# Designing a minibinder against Endonuclease V

The target is Endonuclease V from Candidatus Naiadarchaeales, or possibly one domain of it.

Target sequence: MEELFPQKLTLKEANEFQDKLAARLILEDDLNDSIEKIGAATMHTRGDFITISAAIFKTDSDLKKFEIIDKNIVREKSPFPAVPGLESFRDGEILTRILRGFSKPDLFFIEGHGVNHPHKLGLASHVGLALDLPTIAVSRDFIAGRIQTVDGKDAIVENGEARGAILKSGTLKIYVSPGHRISWQTAFELAKKCTKSIYPEPLKIVQQNMIEAINSAVKT

Starting binder, 65 residues: SEEEEEYKLAYEFYSLAEELLDKATNKAKAYKLIYKFRKYLSEPEDIKELREIIKEFKKELEKLV

In silico complex, binder last:
Amino acid sequence: MEELFPQKLTLKEANEFQDKLAARLILEDDLNDSIEKIGAATMHTRGDFITISAAIFKTDSDLKKFEIIDKNIVREKSPFPAVPGLESFRDGEILTRILRGFSKPDLFFIEGHGVNHPHKLGLASHVGLALDLPTIAVSRDFIAGRIQTVDGKDAIVENGEARGAILKSGTLKIYVSPGHRISWQTAFELAKKCTKSIYPEPLKIVQQNMIEAINSAVKT
Amino acid sequence: SEEEEEYKLAYEFYSLAEELLDKATNKAKAYKLIYKFRKYLSEPEDIKELREIIKEFKKELEKLV
């Protein structure tokens, strides 16, 4: 556990650590034939604190109905600065600990980045390795690569390698990237199937839970 | 020691990157600058070059905030 989320790193050490772990990623489909349980997590940073909202959902065969069967919302002091591309050193240990407390889903949606990342180890990839589970990253922020049509999709490509895709709804876009044990094509299709408007429903629900928790804390 | 200074300089960069994102109006340019300098700061020949790279990052940060 501590070996996967070190807290004292030079930039060289951080880059080398991310490159080393990224080489262990499985970016082909290695997930259950039927998807019955889906996890989701989102996080919010304010000041020195991070709030993490996560849940496990039971879902139907069409991936359209989502019933919470486990949930947790935690607020902890952040162990690492908020630096782009190093989010997994800030969030990853806390998130992994929370997710290990849940019943095991078939996959996790994690707000953040996956393999579409300068060192191919975004938060979803790092946590996916730590949990040894399929993970999919979904973000509203575009941080790396170039958009190119691949097999009729707006793929995100870097060094001739597809690392994710864009899911559009009207003028709005989200960026989907595989984390671990899933291909970019399957990650995109599952995110699309779970989306009613612009965002996969499991992620939308945990974000709403987080907003409600933050608002309740302010009132008190 | 030189090792202690390497960690100090890394955390100085982390603090500057956080400040840049908090203050920059063009977040896309801020992200690009941070990732560019992460690469430079991971490959210096010695501590002197590392210090110079940090100084250059500060200079570039000031253009975006």
């Amino acid at each position: 556990m501590e070996e996967l989320f070190p807290q004292k790193l030079t930039l060289k050490e951080a880059n080398e650590f991310q490159d080393k772990l990224a080489a262990r990623l499985i970016l082909e489909d290695d997930l259950n034939d039927s998807i019955e349980k889906i996890g989701a997590a989102t996080m919010h940073t304010r000041g020195d604190f991070i709030t993490i909202s996560a849940a496990i959902f039971k879902t139907d065969s069409d991936l359209k109905k989502f019933e919470i069967i486990d949930k947790n919302i935690v607020r902890e002091k952040s162990p690492f600065p908020a630096v782009p591309g190093l989010e997994s050193f800030r969030d990853g240990e806390i998130l992994t600990r929370i997710l290990r407390g849940f019943s095991k889903p078939d996959l996790f949606f994690i707000e953040g980045h996956g393999v579409n990342h300068p060192h191919k180890l975004g938060l979803a990839s790092h946590v996916g390795l730590a949990l040894d589970l399929p993970t999919i990253a979904v973000s509203r922020d575009f941080i790396a690569g170039r958009i190119q049509t691949v097999d009729g999709k707006d793929a995100i490509v870097e060094n001739g390698e597809a690392r994710g895709a864009i899911l559009k709804s009207g003028t709005l876009k989200i960026y989907v990237s595989p984390g671990h044990r899933i291909s970019w094509q399957t990650a995109f299709e599952l995110a699309k199937k779970c989306t009613k408007s612009i965002y996969p429903e499991p992620l939308k629900i945990v974000q709403q839970n987080m907003i409600e928790a933050i608002n309740s804390a302010v009132k008190t | 020691s030189e090792e202690e200074e390497e960690y100090k300089l890394a955390y100085e960069f982390y603090s500057l990157a956080e400040e840049l994102l908090d203050k920059a109006t063009n977040k896309a340019k801020a992200y690009k600058l941070i990732y560019k300098f992460r690469k430079y700061l991971s490959e210096p020949e010695d501590i002197k070059e590392l210090r110079e790279i940090i100084k250059e990052f500060k200079k570039e940060l000031e253009k975006l905030v």

The site on the target joins a loop and helix at Lys8 to Asn15 with a largely nonpolar loop at Phe80 to Leu86. Loop residues Pro118, His119, Asp141 and Ile143 complete it.

All structures and outcomes here are computed rather than measured, so real binding may differ. Each round makes one or more swaps in the template, meaning the best binder so far.

## Round 1

What do p.Tyr11His and p.Tyr14Ile in the binder's first helix do together with p.Lys39Leu in its second? The starting design cannot be placed reliably on the target, so the old contacts are unknown.

The variant is a poorer predicted binder and is dropped. Its placement is also uncertain, leaving no contacts to explain the result.

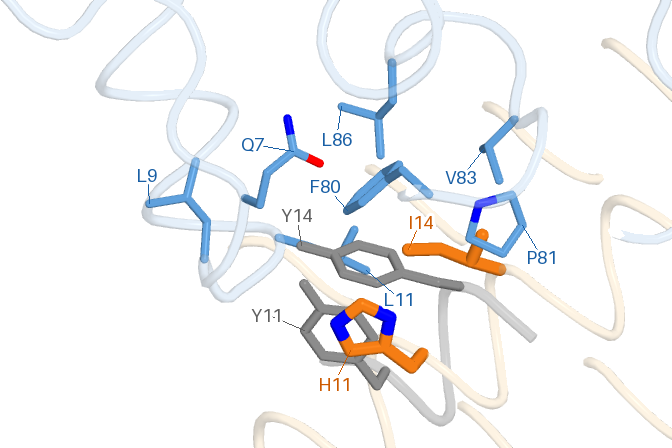
The swaps p.Tyr14Ile and p.Tyr11His near target Leu11, Phe80 and Pro81, with old side chains gray, new ones orange and target residues blue. These views use one predicted model apiece and draw its polar contacts as dashes; the description keeps to bonds found in a majority of the models.

## Round 2

How does the starting design respond to p.Ser15Leu in helix 1 and p.Tyr35Phe in helix 2? Neither old residue has a known partner.

Predicted affinity increases, and this variant becomes the template. The binder now has a defined position, with Leu15 against target Pro81 and Phe35 against target Pro84, Pro118 and Ile143. Both swaps remove a hydroxyl, which probably suits these nonpolar surfaces, though neither can be credited alone.

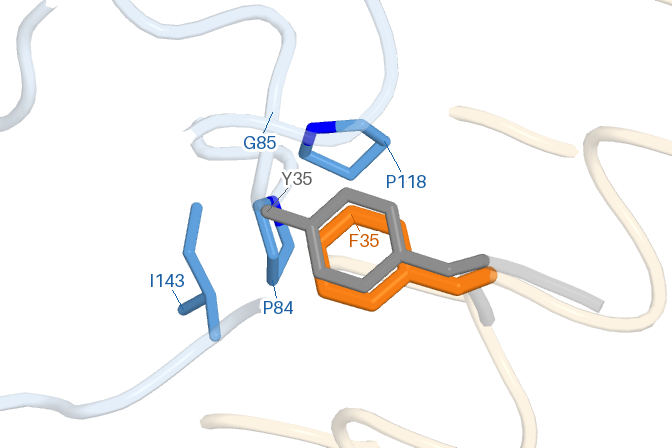
The swap p.Tyr35Phe beside target Pro84, Gly85, Pro118 and Ile143.

## Round 3

What follows from p.Tyr14Asp and p.Ala17Leu in helix 1? Binder Tyr14 hydrogen-bonds to the target's Leu9 backbone and nestles among its Leu11, Phe80, Pro81, Val83 and Leu86. Binder Ala17 touches target Val83.

The calculation strongly disfavors the pair, and no dependable binding arrangement remains. A short, charged aspartate is probably a poor substitute for a ring in this hydrophobic pocket, and leucine may add crowding.

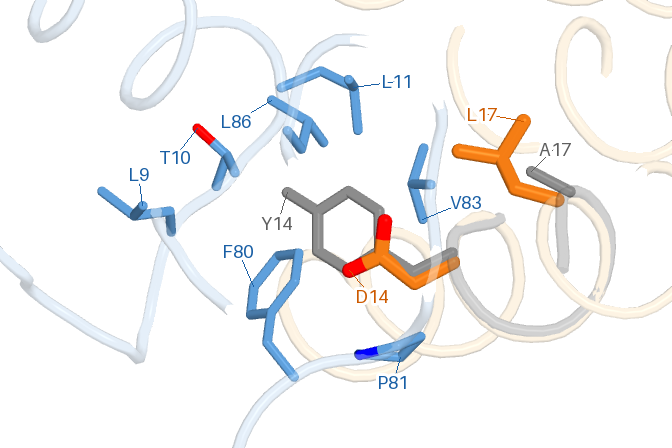
The swaps p.Tyr14Asp and p.Ala17Leu overlaid on the template's pose, near target Leu11, Phe80 and Val83.

## Round 4

How do p.Phe13Tyr and p.Glu18Leu in helix 1 fare with p.Leu41Gln in helix 2? Binder Phe13 and Leu41 both rest on target Leu11. Binder Glu18 lies against target Pro81 and Ala82, hydrogen-bonding to the latter's backbone.

Predicted affinity decreases sharply, and the binder's position becomes uncertain. Added polarity around target Leu11 could be responsible, as could the new leucine side chain's inability to form a hydrogen bond.

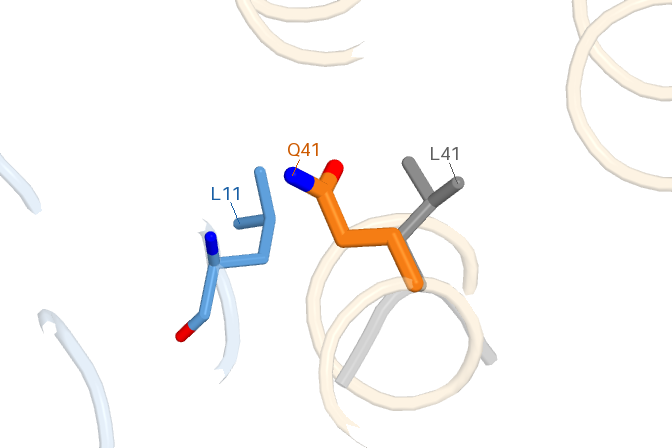
The swap p.Leu41Gln overlaid on the template's pose, beside target Leu11.

## Round 5

What happens with p.Tyr7Leu, p.Arg38Asn and p.Ser42Trp? In helix 1, Tyr7 lies along target Lys8, Leu9 and Thr10 and hydrogen-bonds to target Glu13. In helix 2, Arg38 touches the target's Leu11 and Leu86 and bonds to its Asn15, Gln18 and Gly85 backbone. Binder Ser42 meets target Lys12 and bonds to target Asn15.

This is a much poorer predicted binder, with no trustworthy placement. Tryptophan may be too large for the serine's space, and losing the tyrosine may also matter, but the three effects cannot be separated.

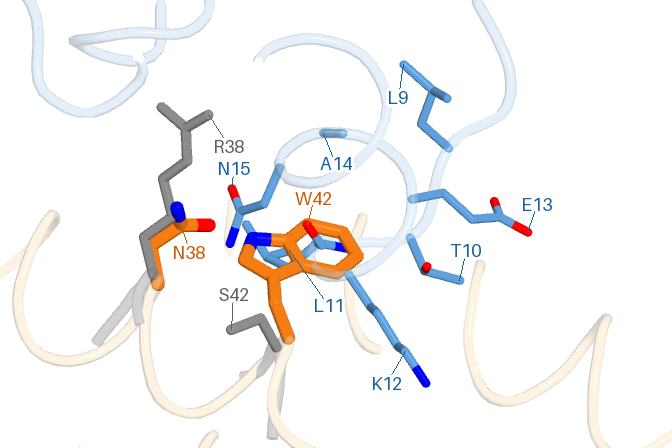
The swaps p.Arg38Asn and p.Ser42Trp overlaid on the template's pose, near target Leu11, Lys12 and Asn15.

## Round 6

Where do p.Tyr7Arg and p.Leu15Ile lead? Binder Tyr7 contacts the target's Lys8 to Thr10 stretch and Glu13, while binder Leu15 covers target Pro81.

The pair is disfavored by the calculation, and its contacts cannot be assigned. Arginine may not reproduce the ring's packing, and isoleucine, which branches close to the backbone, generally suits a helix less well than leucine.

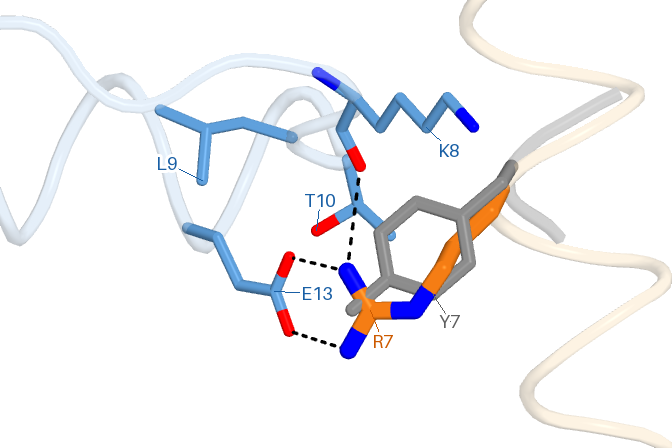
The swap p.Tyr7Arg with target Lys8, Leu9, Thr10 and Glu13.

## Round 7

What is the effect of p.Ala10Phe, p.Tyr14Phe and p.Leu21Pro, all in helix 1? Binder Ala10 touches target Thr10, Tyr14 fills the hydrophobic pocket, and Leu21 sits on target Pro84.

A large decrease in predicted affinity follows, and the binder loses its defined position. Proline tends to break helices, and phenylalanine may not fit at position 10. Either could mask the effect of removing the hydroxyl at 14.

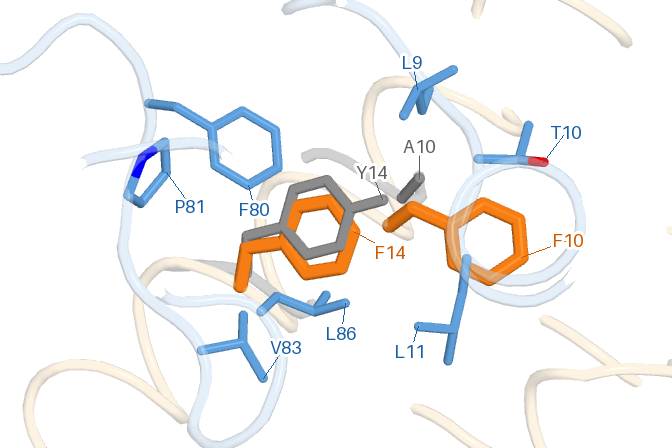
The swaps p.Tyr14Phe and p.Ala10Phe near target Thr10, Leu11 and Phe80.

## Round 8

What does p.Leu21Met do alone? The old leucine in helix 1 leans on target Pro84.

The calculation favors the swap, which joins the template. Methionine touches the same proline, while binder Ser42 loses its hydrogen bond to target Asn15. A more flexible chain may fit the proline ring better, but the contacts do not explain the gain.

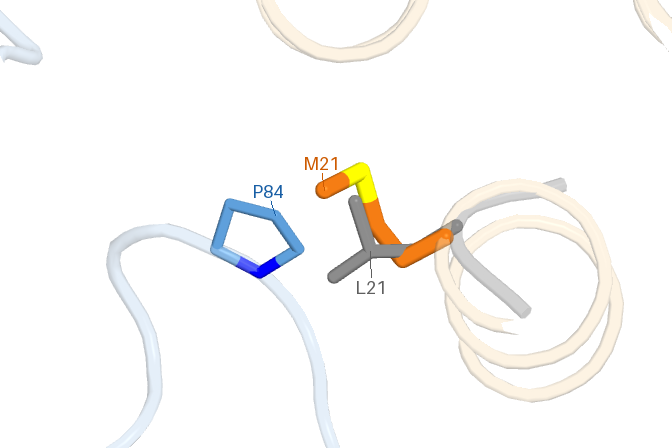
The swap p.Leu21Met beside target Pro84.

## Round 9

How does the template take p.Tyr7Ala and p.Phe35Glu? Binder Tyr7 still lines target Lys8 to Thr10 and bonds to target Glu13. Binder Phe35 here contacts target Pro84, Gly85 and Pro118.

The result is a far poorer predicted binder whose docking is unresolved. Alanine probably cannot cover the tyrosine's surface, and glutamate would bring charge to a nonpolar patch.

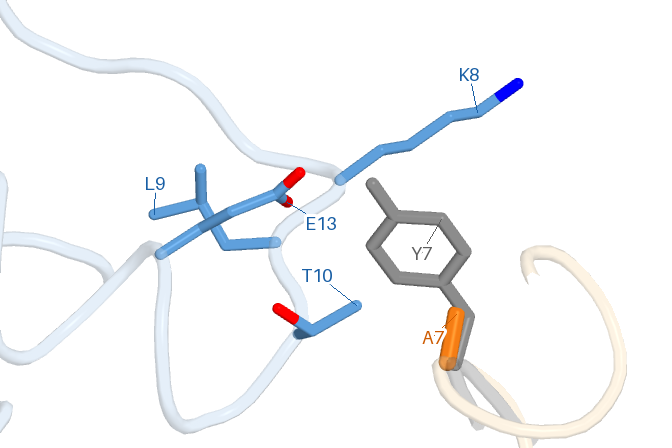
The swap p.Tyr7Ala with target Lys8, Leu9, Thr10 and Glu13.

## Round 10

What comes of p.Tyr31Arg and p.Ser42Thr in helix 2? Binder Tyr31 touches target Pro84 and hydrogen-bonds to target Asp141, while binder Ser42 rests against target Lys12.

Predicted affinity increases greatly, and both swaps are carried forward. Arg31 keeps the proline contact and forms a salt bridge with target Asp141, and Thr42 meets target Leu11. Charge pairing and threonine's extra methyl group may each contribute.

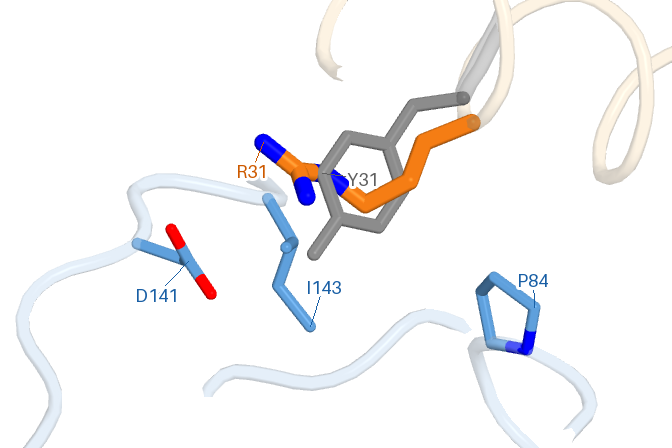
The swap p.Tyr31Arg near target Pro84, Asp141 and Ile143.

## Round 11

How do p.Glu3Arg and p.Ala10Ser in helix 1 combine with p.Arg38Asn in helix 2? Binder Glu3 has no consistent partner, and Ala10 touches target Thr10. Binder Arg38 contacts the target's Leu11 and Leu86 and bonds to its Asn15, Gln18 and Gly85 backbone.

The trio is strongly favored by the calculation and enters the template. Arg3 bonds to the target's Lys8 backbone and forms a salt bridge with its Glu13, which binder Tyr7 releases. Ser10 keeps target Thr10 and adds packing and a backbone hydrogen bond at target Leu11. Asn38 retains only target Leu11 and Asn15. Elsewhere, binder Tyr14 gains a bond to the target's Leu11 backbone, and binder Thr42 reaches target Lys12.

The new polar links from helix 1 plausibly outweigh those lost at 38. Since p.Arg38Asn also appears in round 5, a group's outcome clearly need not describe each member.

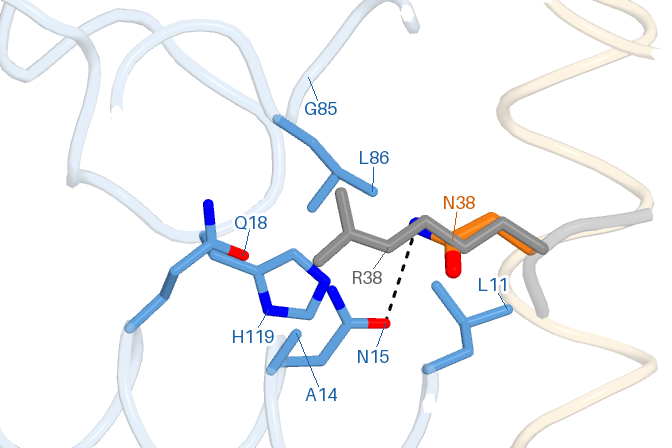
The swap p.Arg38Asn among target Leu11, Asn15, Gln18, Gly85 and Leu86.

## Round 12

What do p.Ala17Ile and p.Phe35Asn bring? Binder Ala17 faces target Val83, and binder Phe35 covers target Pro84, Pro118 and Ile143.

Predicted affinity decreases steeply. Ile17 still touches the valine, but Asn35 finds no lasting partner. Binder Tyr7, Ser10 and Arg31 also lose packing against target Thr10, Leu11 and Pro84, respectively. Uncovering the nonpolar patch is a likely cost, and the bulkier isoleucine may nudge the helices away.

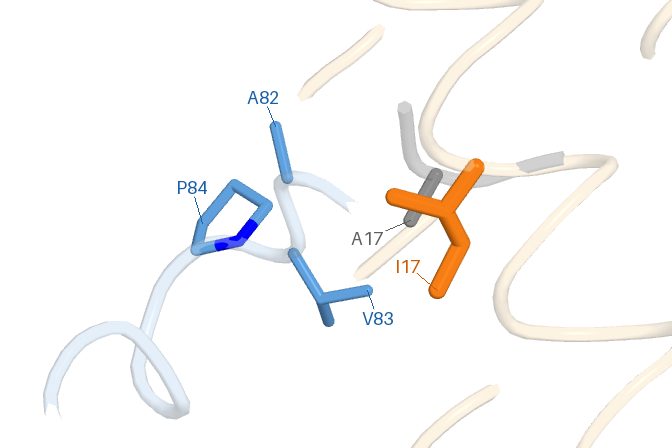
The swap p.Ala17Ile beside target Ala82, Val83 and Pro84.

## Round 13

How do p.Tyr14Ala and p.Asn38Lys compare with the template? Binder Tyr14 occupies the pocket and bonds to the backbone of target Leu9 and Leu11. Binder Asn38 touches target Leu11 and bonds to target Asn15.

They are heavily disfavored by the calculation. Ala14 reaches only target Phe80 and Pro81, and both backbone bonds vanish. Lys38 keeps the bond to target Asn15 but shifts its packing to target Leu86. Binder Tyr11 picks up target Phe80, while binder Tyr7 loses target Thr10. The partly emptied pocket seems the likeliest cause, although lysine may share responsibility.

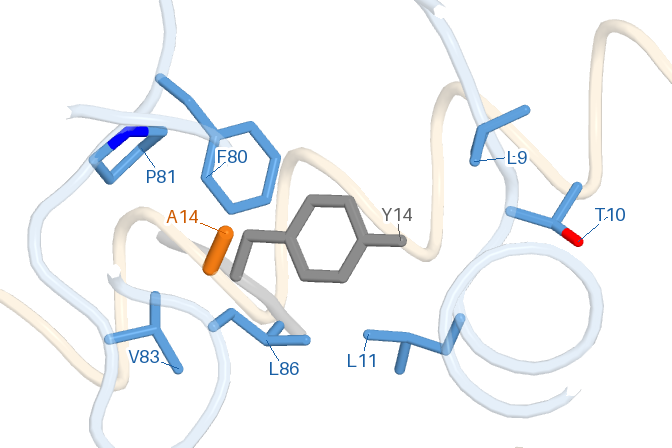
The swap p.Tyr14Ala among target Leu9, Leu11, Phe80, Pro81, Val83 and Leu86.

## Round 14

What results from p.Glu6Thr, p.Tyr7Gln and p.Ser10Tyr in helix 1? All three old residues touch target Thr10. Tyr7 also lines target Lys8 and Leu9, and Ser10 bonds to the target's Leu11 backbone.

The variant is a much poorer predicted binder and cannot be positioned with confidence. As in round 7, a ring at position 10 may collide with the target, though neither round tests that alone.

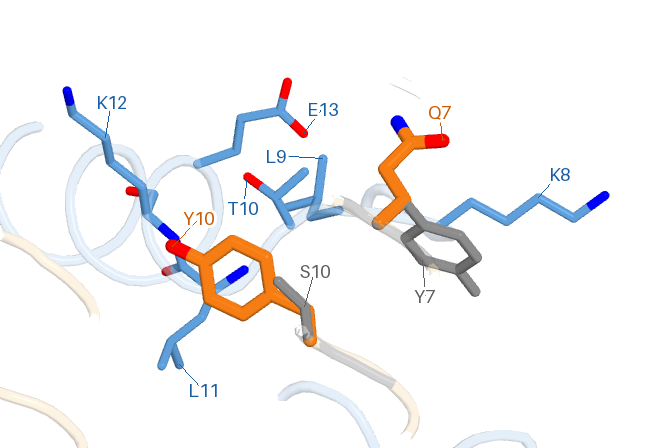
The swaps p.Ser10Tyr and p.Tyr7Gln overlaid on the template's pose, along target Lys8 to Glu13.

## Round 15

What about p.Tyr14Phe with p.Glu18Arg? Binder Tyr14 supplies both pocket packing and backbone bonds. Binder Glu18 touches target Pro81 and Ala82 and bonds to the latter's backbone.

Predicted affinity is about unchanged, and the template stays. Phe14 keeps all the pocket packing without the hydrogen bonds, and Arg18 touches only target Pro81. This suggests that the ring matters more than its hydroxyl, unless the two swaps offset each other.

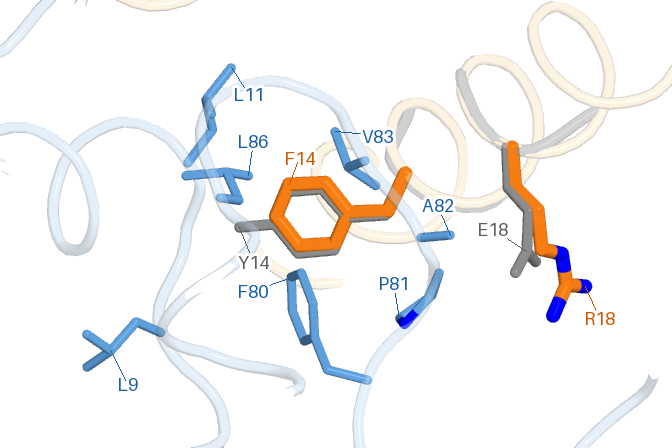
The swaps p.Tyr14Phe and p.Glu18Arg near target Leu11, Pro81 and Ala82.

## Round 16

What does p.Arg31Gln do alone? The arginine in helix 2 rests on target Pro84 and pairs with target Asp141.

The calculation rates the two designs about equally, so the swap is not kept. Gln31 trades those contacts for a hydrogen bond to the target's Phe142 backbone. The new bond may compensate, or the salt bridge may be worth less than round 10 suggests.

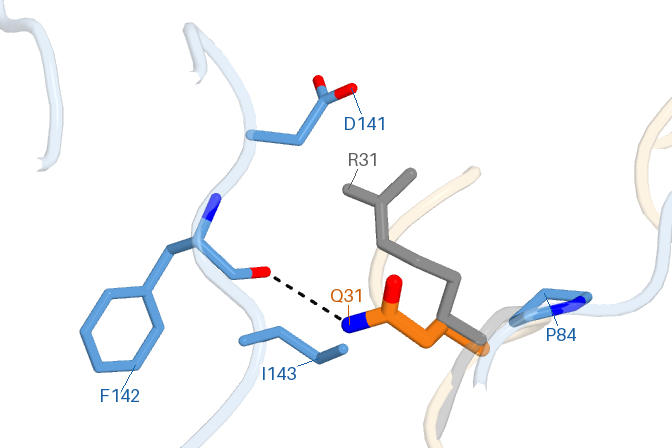
The swap p.Arg31Gln with target Pro84, Asp141, Phe142 and Ile143.

## The resulting design

The best design is the template from round 11, a far better predicted binder than the start, with a confidently modelled interface. It carries p.Glu3Arg, p.Ala10Ser, p.Ser15Leu, p.Leu21Met, p.Tyr31Arg, p.Tyr35Phe, p.Arg38Asn and p.Ser42Thr.

Final sequence: SEREEEYKLSYEFYLLAEELMDKATNKAKARKLIFKFNKYLTEPEDIKELREIIKEFKKELEKLV

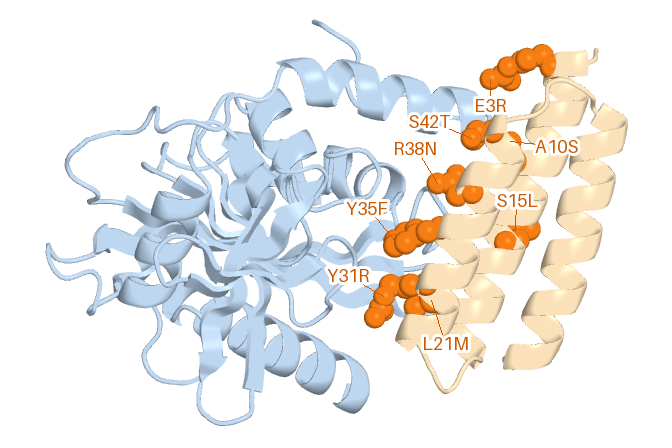
The whole final complex, with the target pale blue, the binder pale orange and side chains that differ from the start as orange spheres.

## What this target wants

The predictions favor a nonpolar core spread over two binder helices. Position 14 suits an aromatic ring, tyrosine or phenylalanine, between target Leu11 and the target's Phe80 to Leu86 loop. Binder Phe35 covers target Pro84, Pro118 and Ile143, while binder Phe13 and Leu41 flank target Leu11. Binder Leu15, Ala17 and Met21 line the loop, and methionine at 21 is the only gain traced to a single swap.

Around that core, favored designs have arginine at 3 for target Glu13, tyrosine at 7, and small hydroxyl-bearing residues at 10 and 42. Position 38 reaches target Asn15 with asparagine or arginine, and position 31 accepts arginine or glutamine.

The predictions discourage small residues at 14, polar or charged ones at 35, large rings at 10 or 42, replacing Tyr7, and proline within helix 1. These warnings come from grouped swaps, so each remains an inference.